The target is an oleoyl-ACP hydrolase from Actinomycetes, a thioesterase of the kind that releases fatty acyl chains from a carrier protein. Its sequence, which may cover only one domain, is: MSTGTAVRSPYLTRDPDPTAALRLFCFHHAGGAASAFNGWAQALGPRISVVPVQLPGRETRIREPRLRDMTAVVEALAAQLGPWLSRPYAFYGHSMGALLAYNVARLRAAAGRPAPYRLVVSAFPAPHLPSATVPVGDLSDDGLIRWMTGIGGMSGELAGFPQWQRTVAAVVRDDLAVCASHRHVDGAPLRCPIHVFTGTTDPLVTRADAQAWAQHTEAGFQLHEMAGGHFFPRETGRSFLDRLAASLDAGTAL

The site is a surface of helices and loops, and the binder is a helical miniprotein of 92 residues that starts as: MDFDEDEDEELDEELIQFILFTLSEMIKNLLIINEDITKKEIIEQVVEFVDKFPDLSDEEKQLILQIVKHVLDPDGIEALKKAVREYRRRRR

Co-folded model of the target and the binder:
């Protein structure tokens, strides 16, 4: 009998709960961090182990260099999460995190690895469609901060801290470069269901963009519209998390 | 050797300030998710976050926690809850 515990990666901000029925790995948006998912464990309940994913160069990994390339990020995620994916798991990703989660699931499928129970994504167009993200280098630091603030991705209070604006802008710029380096390659649809959440007033993602995720699964698709903009999960709070819990349907198979 | 020799260690004040800003945003988001969250529950989340921060000394972690506990007096928590209720009303 193996009693060994997998060594926790810096990509995981907490150990998956071994007693939970389902492990939910959560991928943050561009410019974000694992703390975006604080409070989700309590909200989703003990049957779901919420495992926030932390990319280099933020929070607990602030002194590590940031990654700028989708392939590098996805390969690291697949390698670092892999030891935890032999038990029932799901992926959730918001915005950039949706694209990360999708690419990790694709890489794992190509390697013959177990699929997630469900891929849940929010606020990102289907991966074969162009994204409305700003190309790296097109906006000044101030422009990036204004853009992120305008779509609800960061607090307007940051305007009073110029040094921190530069730090945050650098993270946003590098994360947008990851998104911009994504090259969709046609292939087999995923063998797990995909559930998509979209905000009805999101200026970056249309309903059609969200609906187009349907072609990337052969196992079922659902589209959930929520009141709000690009960051509707924060804007709707408990309502979104109730819908997410229902989407995961932890009581059906596990 | 007596560990008291390290009492005047330089604190990374810039990192501490950035973490406090991050915690302020995190606490606002917790209140948005659960308007009825208690001070105890907020502190538990803060402890979990701070404890995982490898670039902070134990002294720096303790300072951050003391500051957060002071700011989260009953009046401060109620003011934050009121602000979140106003935010949610406007977004309906």
């Amino acid at each position: 009998m193996s009693t060994g515990t997998a060594v926790r990666s810096p990509y995981l901000t907490r150990d998956p709960d071994p007693t939970a029925a389902l492990r939910l790995f959560c991928f943050h948006h561009a410019g974000g961090a694992a703390s975006a998912f604080n409070g989700w464990a309590q909200a989703l309940g003990p049957r779901i182990s919420v495992v926030p994913v932390q990319l280099p160069g933020r929070e607990t990994r602030i002194r590590e260099p940031r990654l700028r390339d989708m392939t590098a990020v996805v390969e690291a995620l697949a390698a670092q999460l892999g030891p935890w994916l032999s038990r029932p798991y799901a992926f959730y990703g918001h915005s950039m995190g949706a694209l990360l989660a999708y690419n990790v699931a694709r890489l794992r499928a190509a390697a013959g690895r177990p699929a997630p129970y469900r891929l849940v994504v929010s606020a990102f167009p289907a991966p074969h469609l162009p994204s409305a993200t700003v190309p790296v280098g097109d906006l000044s630091d101030d422009g990036l901060i204004r853009w992120m603030t305008g779509i609800g991705g960061m607090s307007g209070e940051l305007a009073g801290f110029p040094q921190w604006q530069r730090t945050v802008a650098a993270v946003v710029r590098d994360d947008l470069a990851v998104c911009a380096s994504h090259r969709h390659v046609d292939g087999a649809p995923l063998r797990c269901p995909i559930h998509v959440f979209t905000g009805t007033t999101d200026p970056l993602v249309t309903r059609a963009d969200a609906q187009a995720w349907a072609q990337h699964t052969e196992a079922g698709f659902q589209l959930h519209e929520m009141a709000g903009g690009h960051f509707f999960p924060r804007e709707t709070g408990r309502s979104f998390l109730d819908r997410l819990a229902a989407s995961l349907d932890a009581g059906t198979a596990l | 050797m007596d560990f008291d020799e390290d009492e005047d260690e330089e604190l990374d004040e810039e990192l501490i300030q950035f973490i406090l800003f991050t915690l302020s945003e995190m606490i606002k988001n917790l209140l948005i998710i659960n308007e009825d969250i208690t001070k105890k529950e907020i502190i538990e989340q803060v402890v979990e976050f701070v404890d995982k921060f490898p670039d902070l000394s134990d002294e720096e972690k303790q300072l951050i926690l003391q500051i957060v506990k002071h700011v989260l007096d009953p009046d401060g928590i109620e003011a934050l809850k009121k602000a979140v209720r106003e935010y949610r009303r406007r977004r309906r």

The binder's first helix runs past the target's Trp164, Phe161, Leu158 and Glu157 and on toward Asn38 and Arg234. Its second helix and the following loop face the target's Thr13, Arg14 and the loop from Glu59 to Arg63, while its fourth helix reaches Glu235. All structures and outcomes here are computed, and none has been checked in the laboratory. Substitutions always refer to the binder, and each mutant is compared with the reference, the best design up to that point.

The first mutant is K52I, in the second helix. Lys52 rests against the target's Thr13 and hydrogen-bonds to its backbone, but also places a positive charge near Arg14. The mutant scores level with the starting design, which remains the reference. Isoleucine touches Thr13 and Thr60 and gives up both the charge and the hydrogen bond, so relief from repulsion may be cancelled by the lost bond.

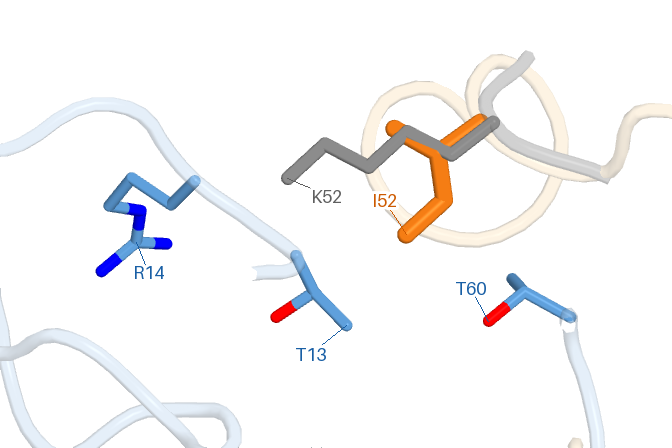
K52I beside Thr13, Arg14 and Thr60, with the old side chain in gray, the new one in orange and target residues in blue. Dashes in these pictures mark polar contacts in a single prediction; the text counts only contacts that most of the models share.

F18E/D55E changes two regions at once. Phe18, in the first helix, lies against the target's Trp164, and Asp55, in the loop, forms a salt bridge with Arg63. This mutant is predicted to bind more weakly. Glu55 keeps the bridge and Glu18 touches Ile62 and Trp164, while the binder's Leu30 and Pro54 lose their contacts. A carboxylate among nonpolar side chains is the likelier culprit, though the pair cannot be separated.

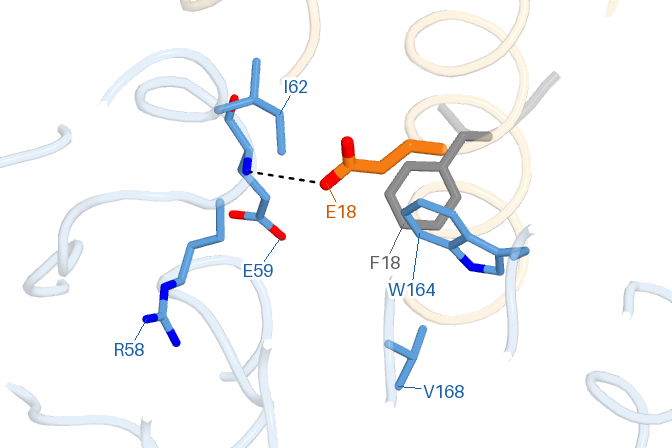
F18E with the target's Glu59, Ile62, Trp164 and Val168.

S24Y replaces a first-helix serine that has no consistent contact with the target. The mutant comes out ahead in the prediction and becomes the reference. Tyr24 lies against the target's Glu157 and Leu158 and hydrogen-bonds to Glu157. Nearby, the binder's Glu25 now meets Leu158 and no longer crowds the negative charge of Glu157, and Phe18 reaches Thr167. Tyrosine probably suits this spot because it offers a ring to the nonpolar surface and a hydroxyl to the carboxylate.

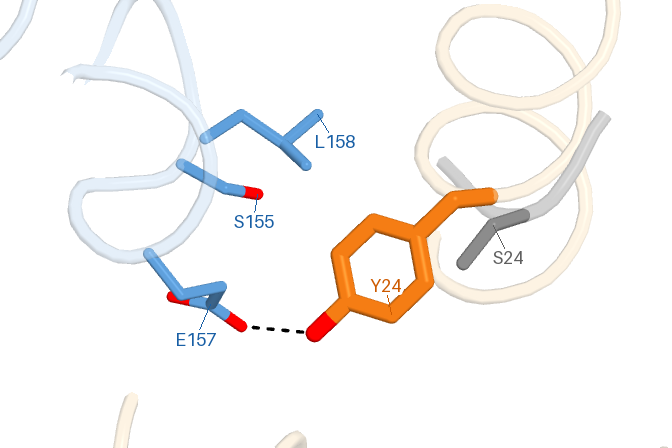
S24Y with the target's Ser155, Glu157 and Leu158.

E14F puts an aromatic ring early in the same helix, where Glu14 touches and hydrogen-bonds to the target's Gln163. It ranks worse than the reference. Phe14 spreads over Gln163, Trp164 and Thr167, but cannot make the hydrogen bond. Further along, Phe18 leaves Thr167, Phe21 leaves the target's Phe161, and Tyr24 loses its bond to Glu157. The ring seems to gain its contacts at the expense of its neighbors.

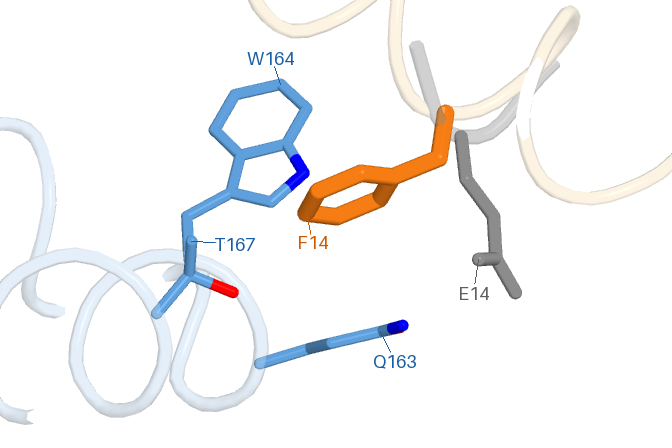
E14F with the target's Gln163, Trp164 and Thr167.

D12E/R91K preserves both charges. Asp12, in a loop, forms a salt bridge with the target's Arg63, while Arg91, in the fourth helix, rests on Glu235 and hydrogen-bonds to the backbone of Thr149 and Gly150. The mutant scores far below the reference. Glu12 finds no lasting partner, Lys91 only grazes Glu235, and Tyr24 and Glu25 slip off the target's Leu158. Either substitution could be responsible, but charge alone is apparently not enough: glutamate has a different reach, and lysine lacks arginine's broad array of hydrogen-bond donors.

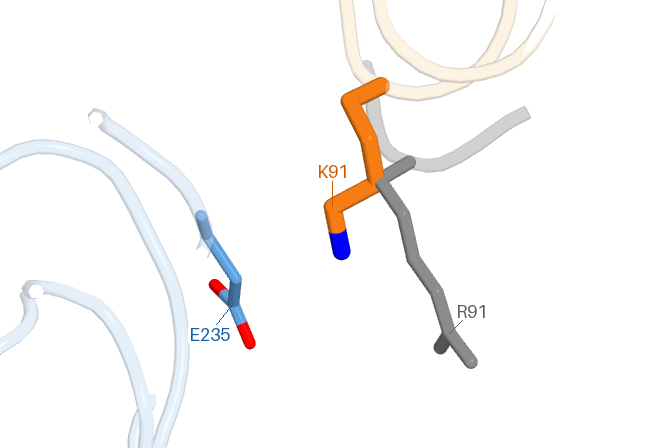
R91K near the target's Glu235, with the old binder overlaid on the new pose.

F21Y adds a hydroxyl to Phe21, which sits in the first helix against the target's Leu158, Phe161 and Trp164. The result is expected to be a weaker binder. Tyr21 keeps Leu158 and Trp164 but loses Phe161, and the binder's Glu25 gives up its contact with Leu158 and a hydrogen bond to Ser155. This hydrophobic patch probably has no good place for a polar tip.

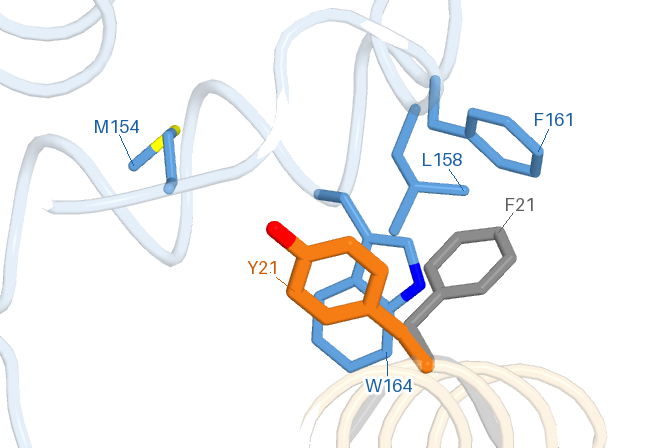
F21Y with the target's Met154, Leu158, Phe161 and Trp164.

F53T turns to the loop after the second helix, where Phe53 covers the target's Glu59 and Thr60. The mutant comes out far behind in the prediction. Thr53 makes no sustained contact, and the first helix shifts too: Gln17 meets the target's Trp164 as Phe18 leaves it, and Phe21 loses Phe161. Threonine appears too short to span the gap, and the missing support may affect how the whole binder sits.

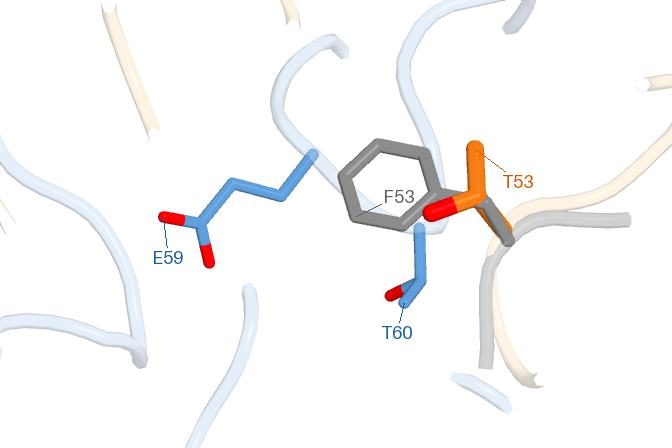
F53T with the target's Glu59 and Thr60.

F53L tries a larger aliphatic side chain in place of the same ring on Glu59 and Thr60. It also ranks worse, though by less than threonine. Leu53 reaches Glu59 but not Thr60, suggesting that hydrophobic bulk replaces only part of what a flat ring supplies.

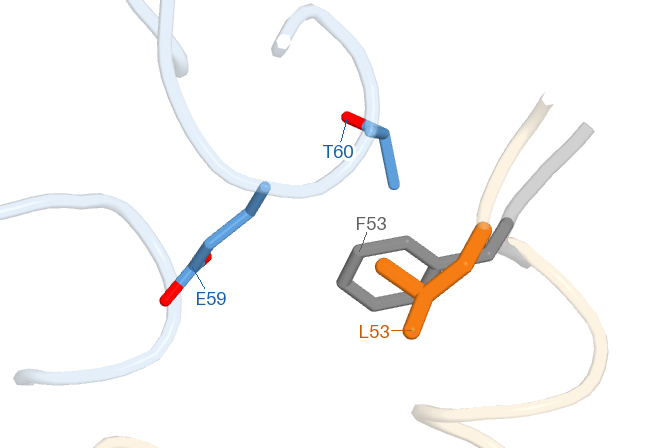
F53L with the target's Glu59 and Thr60.

Y24W/Y87F exchanges two tyrosines for other aromatics. Tyr24 touches the target's Leu158 and bonds to Glu157, and Tyr87, in the fourth helix, leans on Arg234 and Glu235. The mutant is predicted to bind more weakly. Trp24 still hydrogen-bonds to Glu157 but no longer nestles against it or Leu158, and Phe87 has no stable contact. Tyrosine's shape or hydroxyl may matter at either position, since both lose packing.

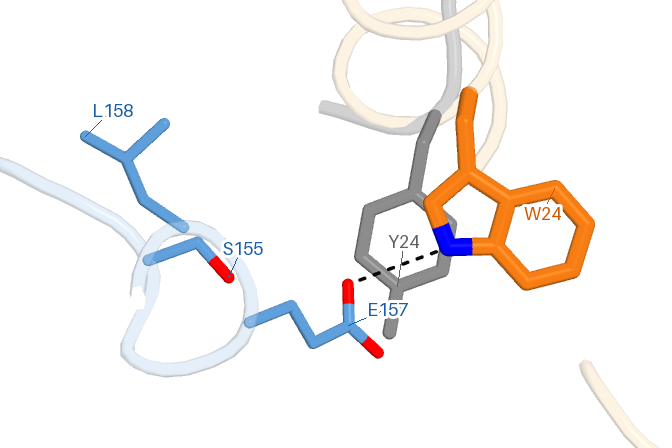
Y24W with the target's Ser155, Glu157 and Leu158.

E14N gives a shorter, neutral side chain to the position where Glu14 bonds to the target's Gln163. It scores below the reference. Asn14 does not engage the target, and Tyr24 packs less closely with Glu157. Asparagine and phenylalanine both lose the Gln163 hydrogen bond, so glutamate's reach and ability to accept that bond are plausibly useful here.

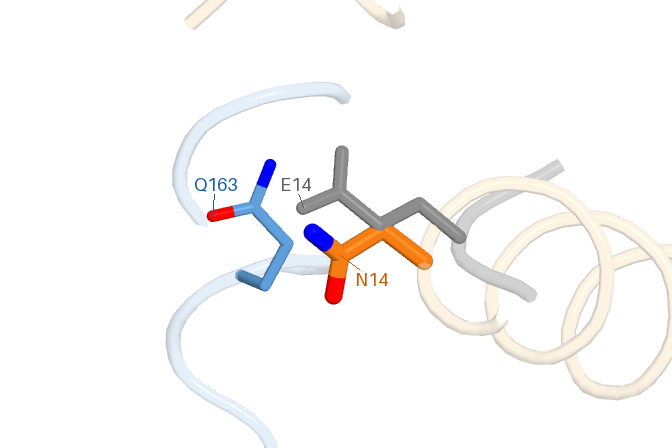
E14N with the target's Gln163.

F18A/F49V shrinks two phenylalanines. Phe18 lies on the target's Trp164 and Thr167, and Phe49, in the second helix, on Ser35 and Glu59. The mutant is expected to be a much weaker binder. Ala18 just brushes Trp164, and Val49 makes only glancing contact with Asn38. The binder's Thr22 picks up Glu59, but that evidently does not make up for the buried surface lost with the rings. The share of each substitution is unknown.

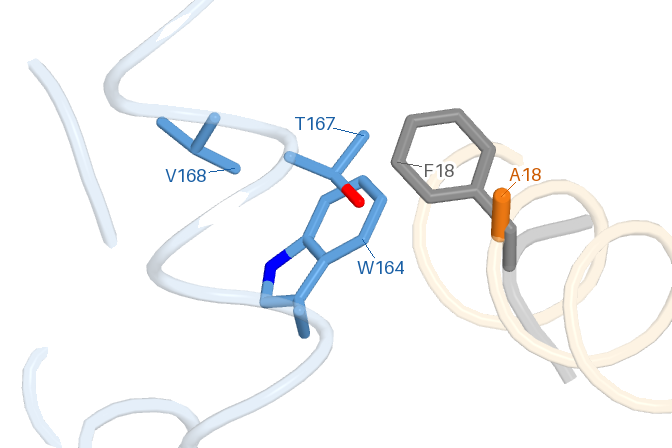
F18A with the target's Trp164, Thr167 and Val168.

F53Y adds a hydroxyl to the ring that covers the target's Glu59 and Thr60. It ranks about even with the reference and is not carried forward. Tyr53 keeps Glu59 and trades Thr60 for Ile62. The binder's Gln45 gains a hydrogen bond to Asn38, while the salt bridges from Asp12 to Arg63 and from Glu48 to Arg14 disappear. Taken with threonine and leucine, this suggests that the ring is what counts at position 53.

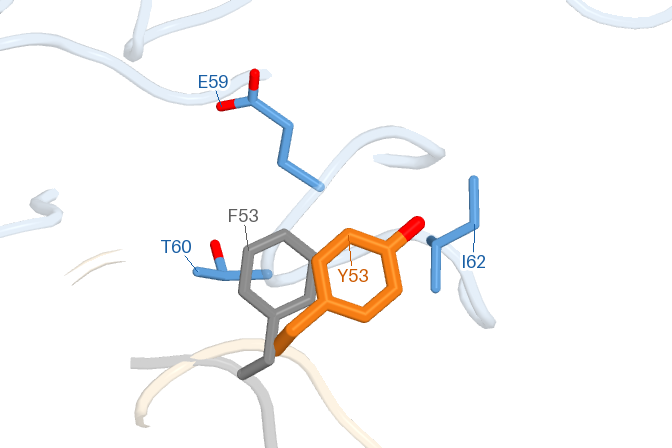
F53Y with the target's Glu59, Thr60 and Ile62.

Y24A cuts back the tyrosine that lies on the target's Glu157 and Leu158. The mutant comes out behind in the prediction. Like the original serine, Ala24 does not hold the target, and neighboring Glu25 loses Leu158 and a hydrogen bond to Ser155. Tyr24 therefore seems to help both through its own contacts and by positioning its neighbor.

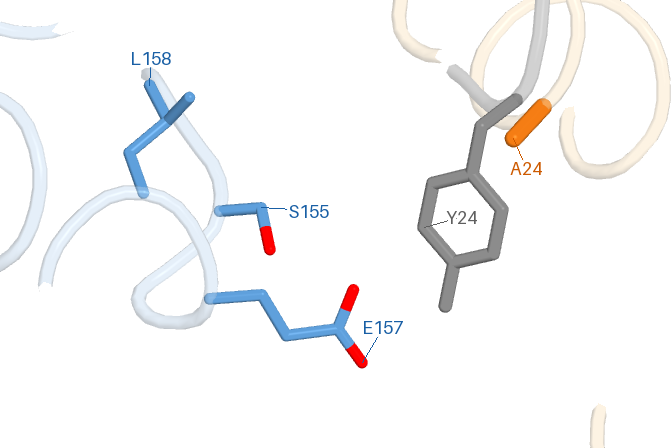
Y24A with the target's Ser155, Glu157 and Leu158.

E25R reverses the charge of that neighbor. Glu25 touches the target's Ser155 and Leu158 and hydrogen-bonds to both the backbone and side chain of Ser155. The mutant ranks worse. Arg25 hardly reaches Ser155, the binder's Lys28 loses its own bond to that serine, and Tyr24 leaves Leu158. Although the acidic Glu157 nearby might seem to invite a positive charge, no salt bridge forms, and the Ser155 loop appears to prefer a hydrogen-bond acceptor.

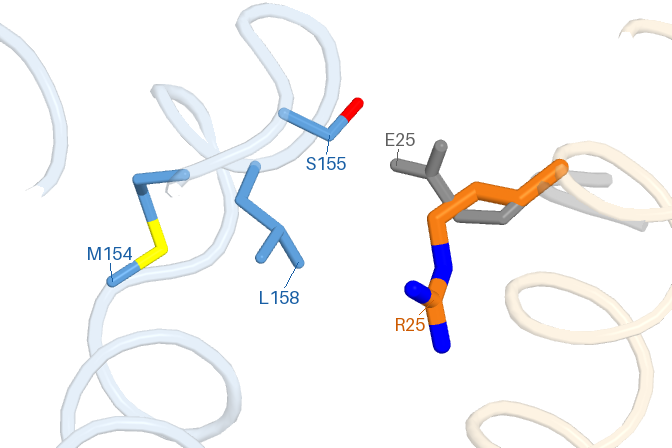
E25R with the target's Met154, Ser155 and Leu158.

D12S/F21I alters the aspartate paired with the target's Arg63 and the phenylalanine set against Leu158, Phe161 and Trp164. It scores below the reference. Ser12 loses the salt bridge, while Ile21 keeps the same partners as phenylalanine. The missing bridge is the visible difference, as it is in part for D12E/R91K, but isoleucine may also fill the patch less well.

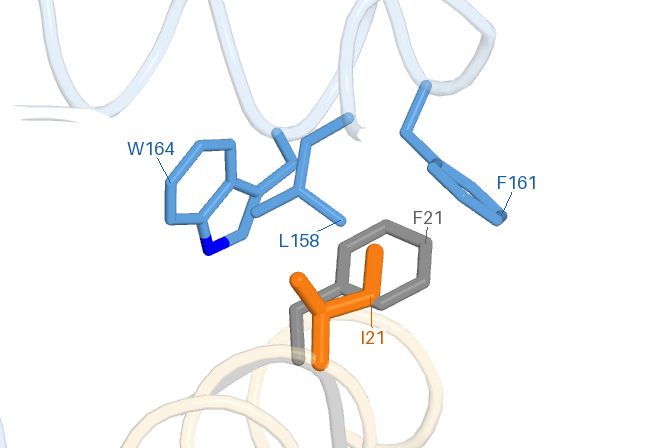
F21I with the target's Leu158, Phe161 and Trp164.

K52Q/R88Q neutralizes two positive residues. Lys52 bonds to the backbone of the target's Thr13 while sitting close to Arg14, and Arg88, in the fourth helix, only skims Glu235. The mutant is predicted to bind more tightly and becomes the reference. Gln52 keeps the Thr13 hydrogen bond, which isoleucine could not, and removes the repulsion. Gln88 gains a hydrogen bond to the backbone of Arg234, and the binder's Tyr87 now touches Gly152. Neutral amides probably suit both spots because they can bond without setting charge against a target arginine, but neither substitution can be credited alone.

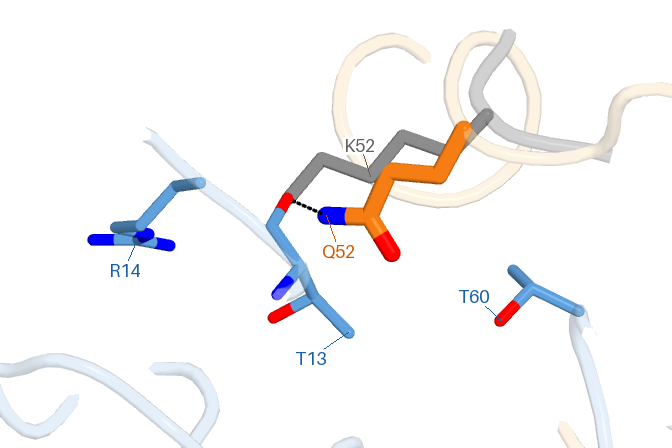
K52Q with the target's Thr13, Arg14 and Thr60.

The best design overall is S24Y/K52Q/R88Q, which ranks far better than the start and has a confidently predicted interface. Its sequence is: MDFDEDEDEELDEELIQFILFTLYEMIKNLLIINEDITKKEIIEQVVEFVDQFPDLSDEEKQLILQIVKHVLDPDGIEALKKAVREYQRRRR

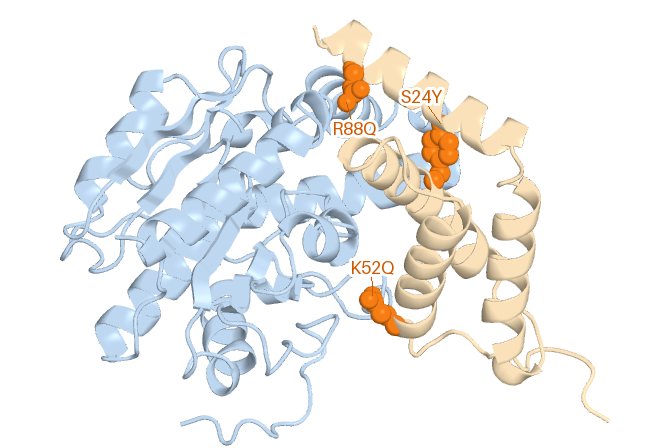
The final complex, with the target in pale blue, the binder in pale orange and the changed side chains as orange spheres.

The predictions favor a binder that covers this target with aromatic side chains: Phe18 on Trp164 and Thr167, Phe21 on Leu158, Phe161 and Trp164, Tyr24 on Glu157 and Leu158, Phe49 on Ser35 and Glu59, and phenylalanine or tyrosine at position 53 against Glu59. The evidence is most direct at positions 21, 24 and 53, where substitutions were tried alone.

Around those rings, the predictions favor well-matched polar groups. The binder's Glu25 bonds to Ser155, Asp12 and Asp55 pair with Arg63, and Arg91 reaches the backbone at Gly150. Glutamate is preferred at position 14, although it has no firm contact in the final model, and glutamines at 52 and 88 are favored as a pair. The changes to avoid are shrinking the rings, adding a hydroxyl at 21, adding a ring at 14 and placing a positive charge at 25. Even a swap that preserves charge is suspect if it breaks an existing hydrogen bond or salt bridge.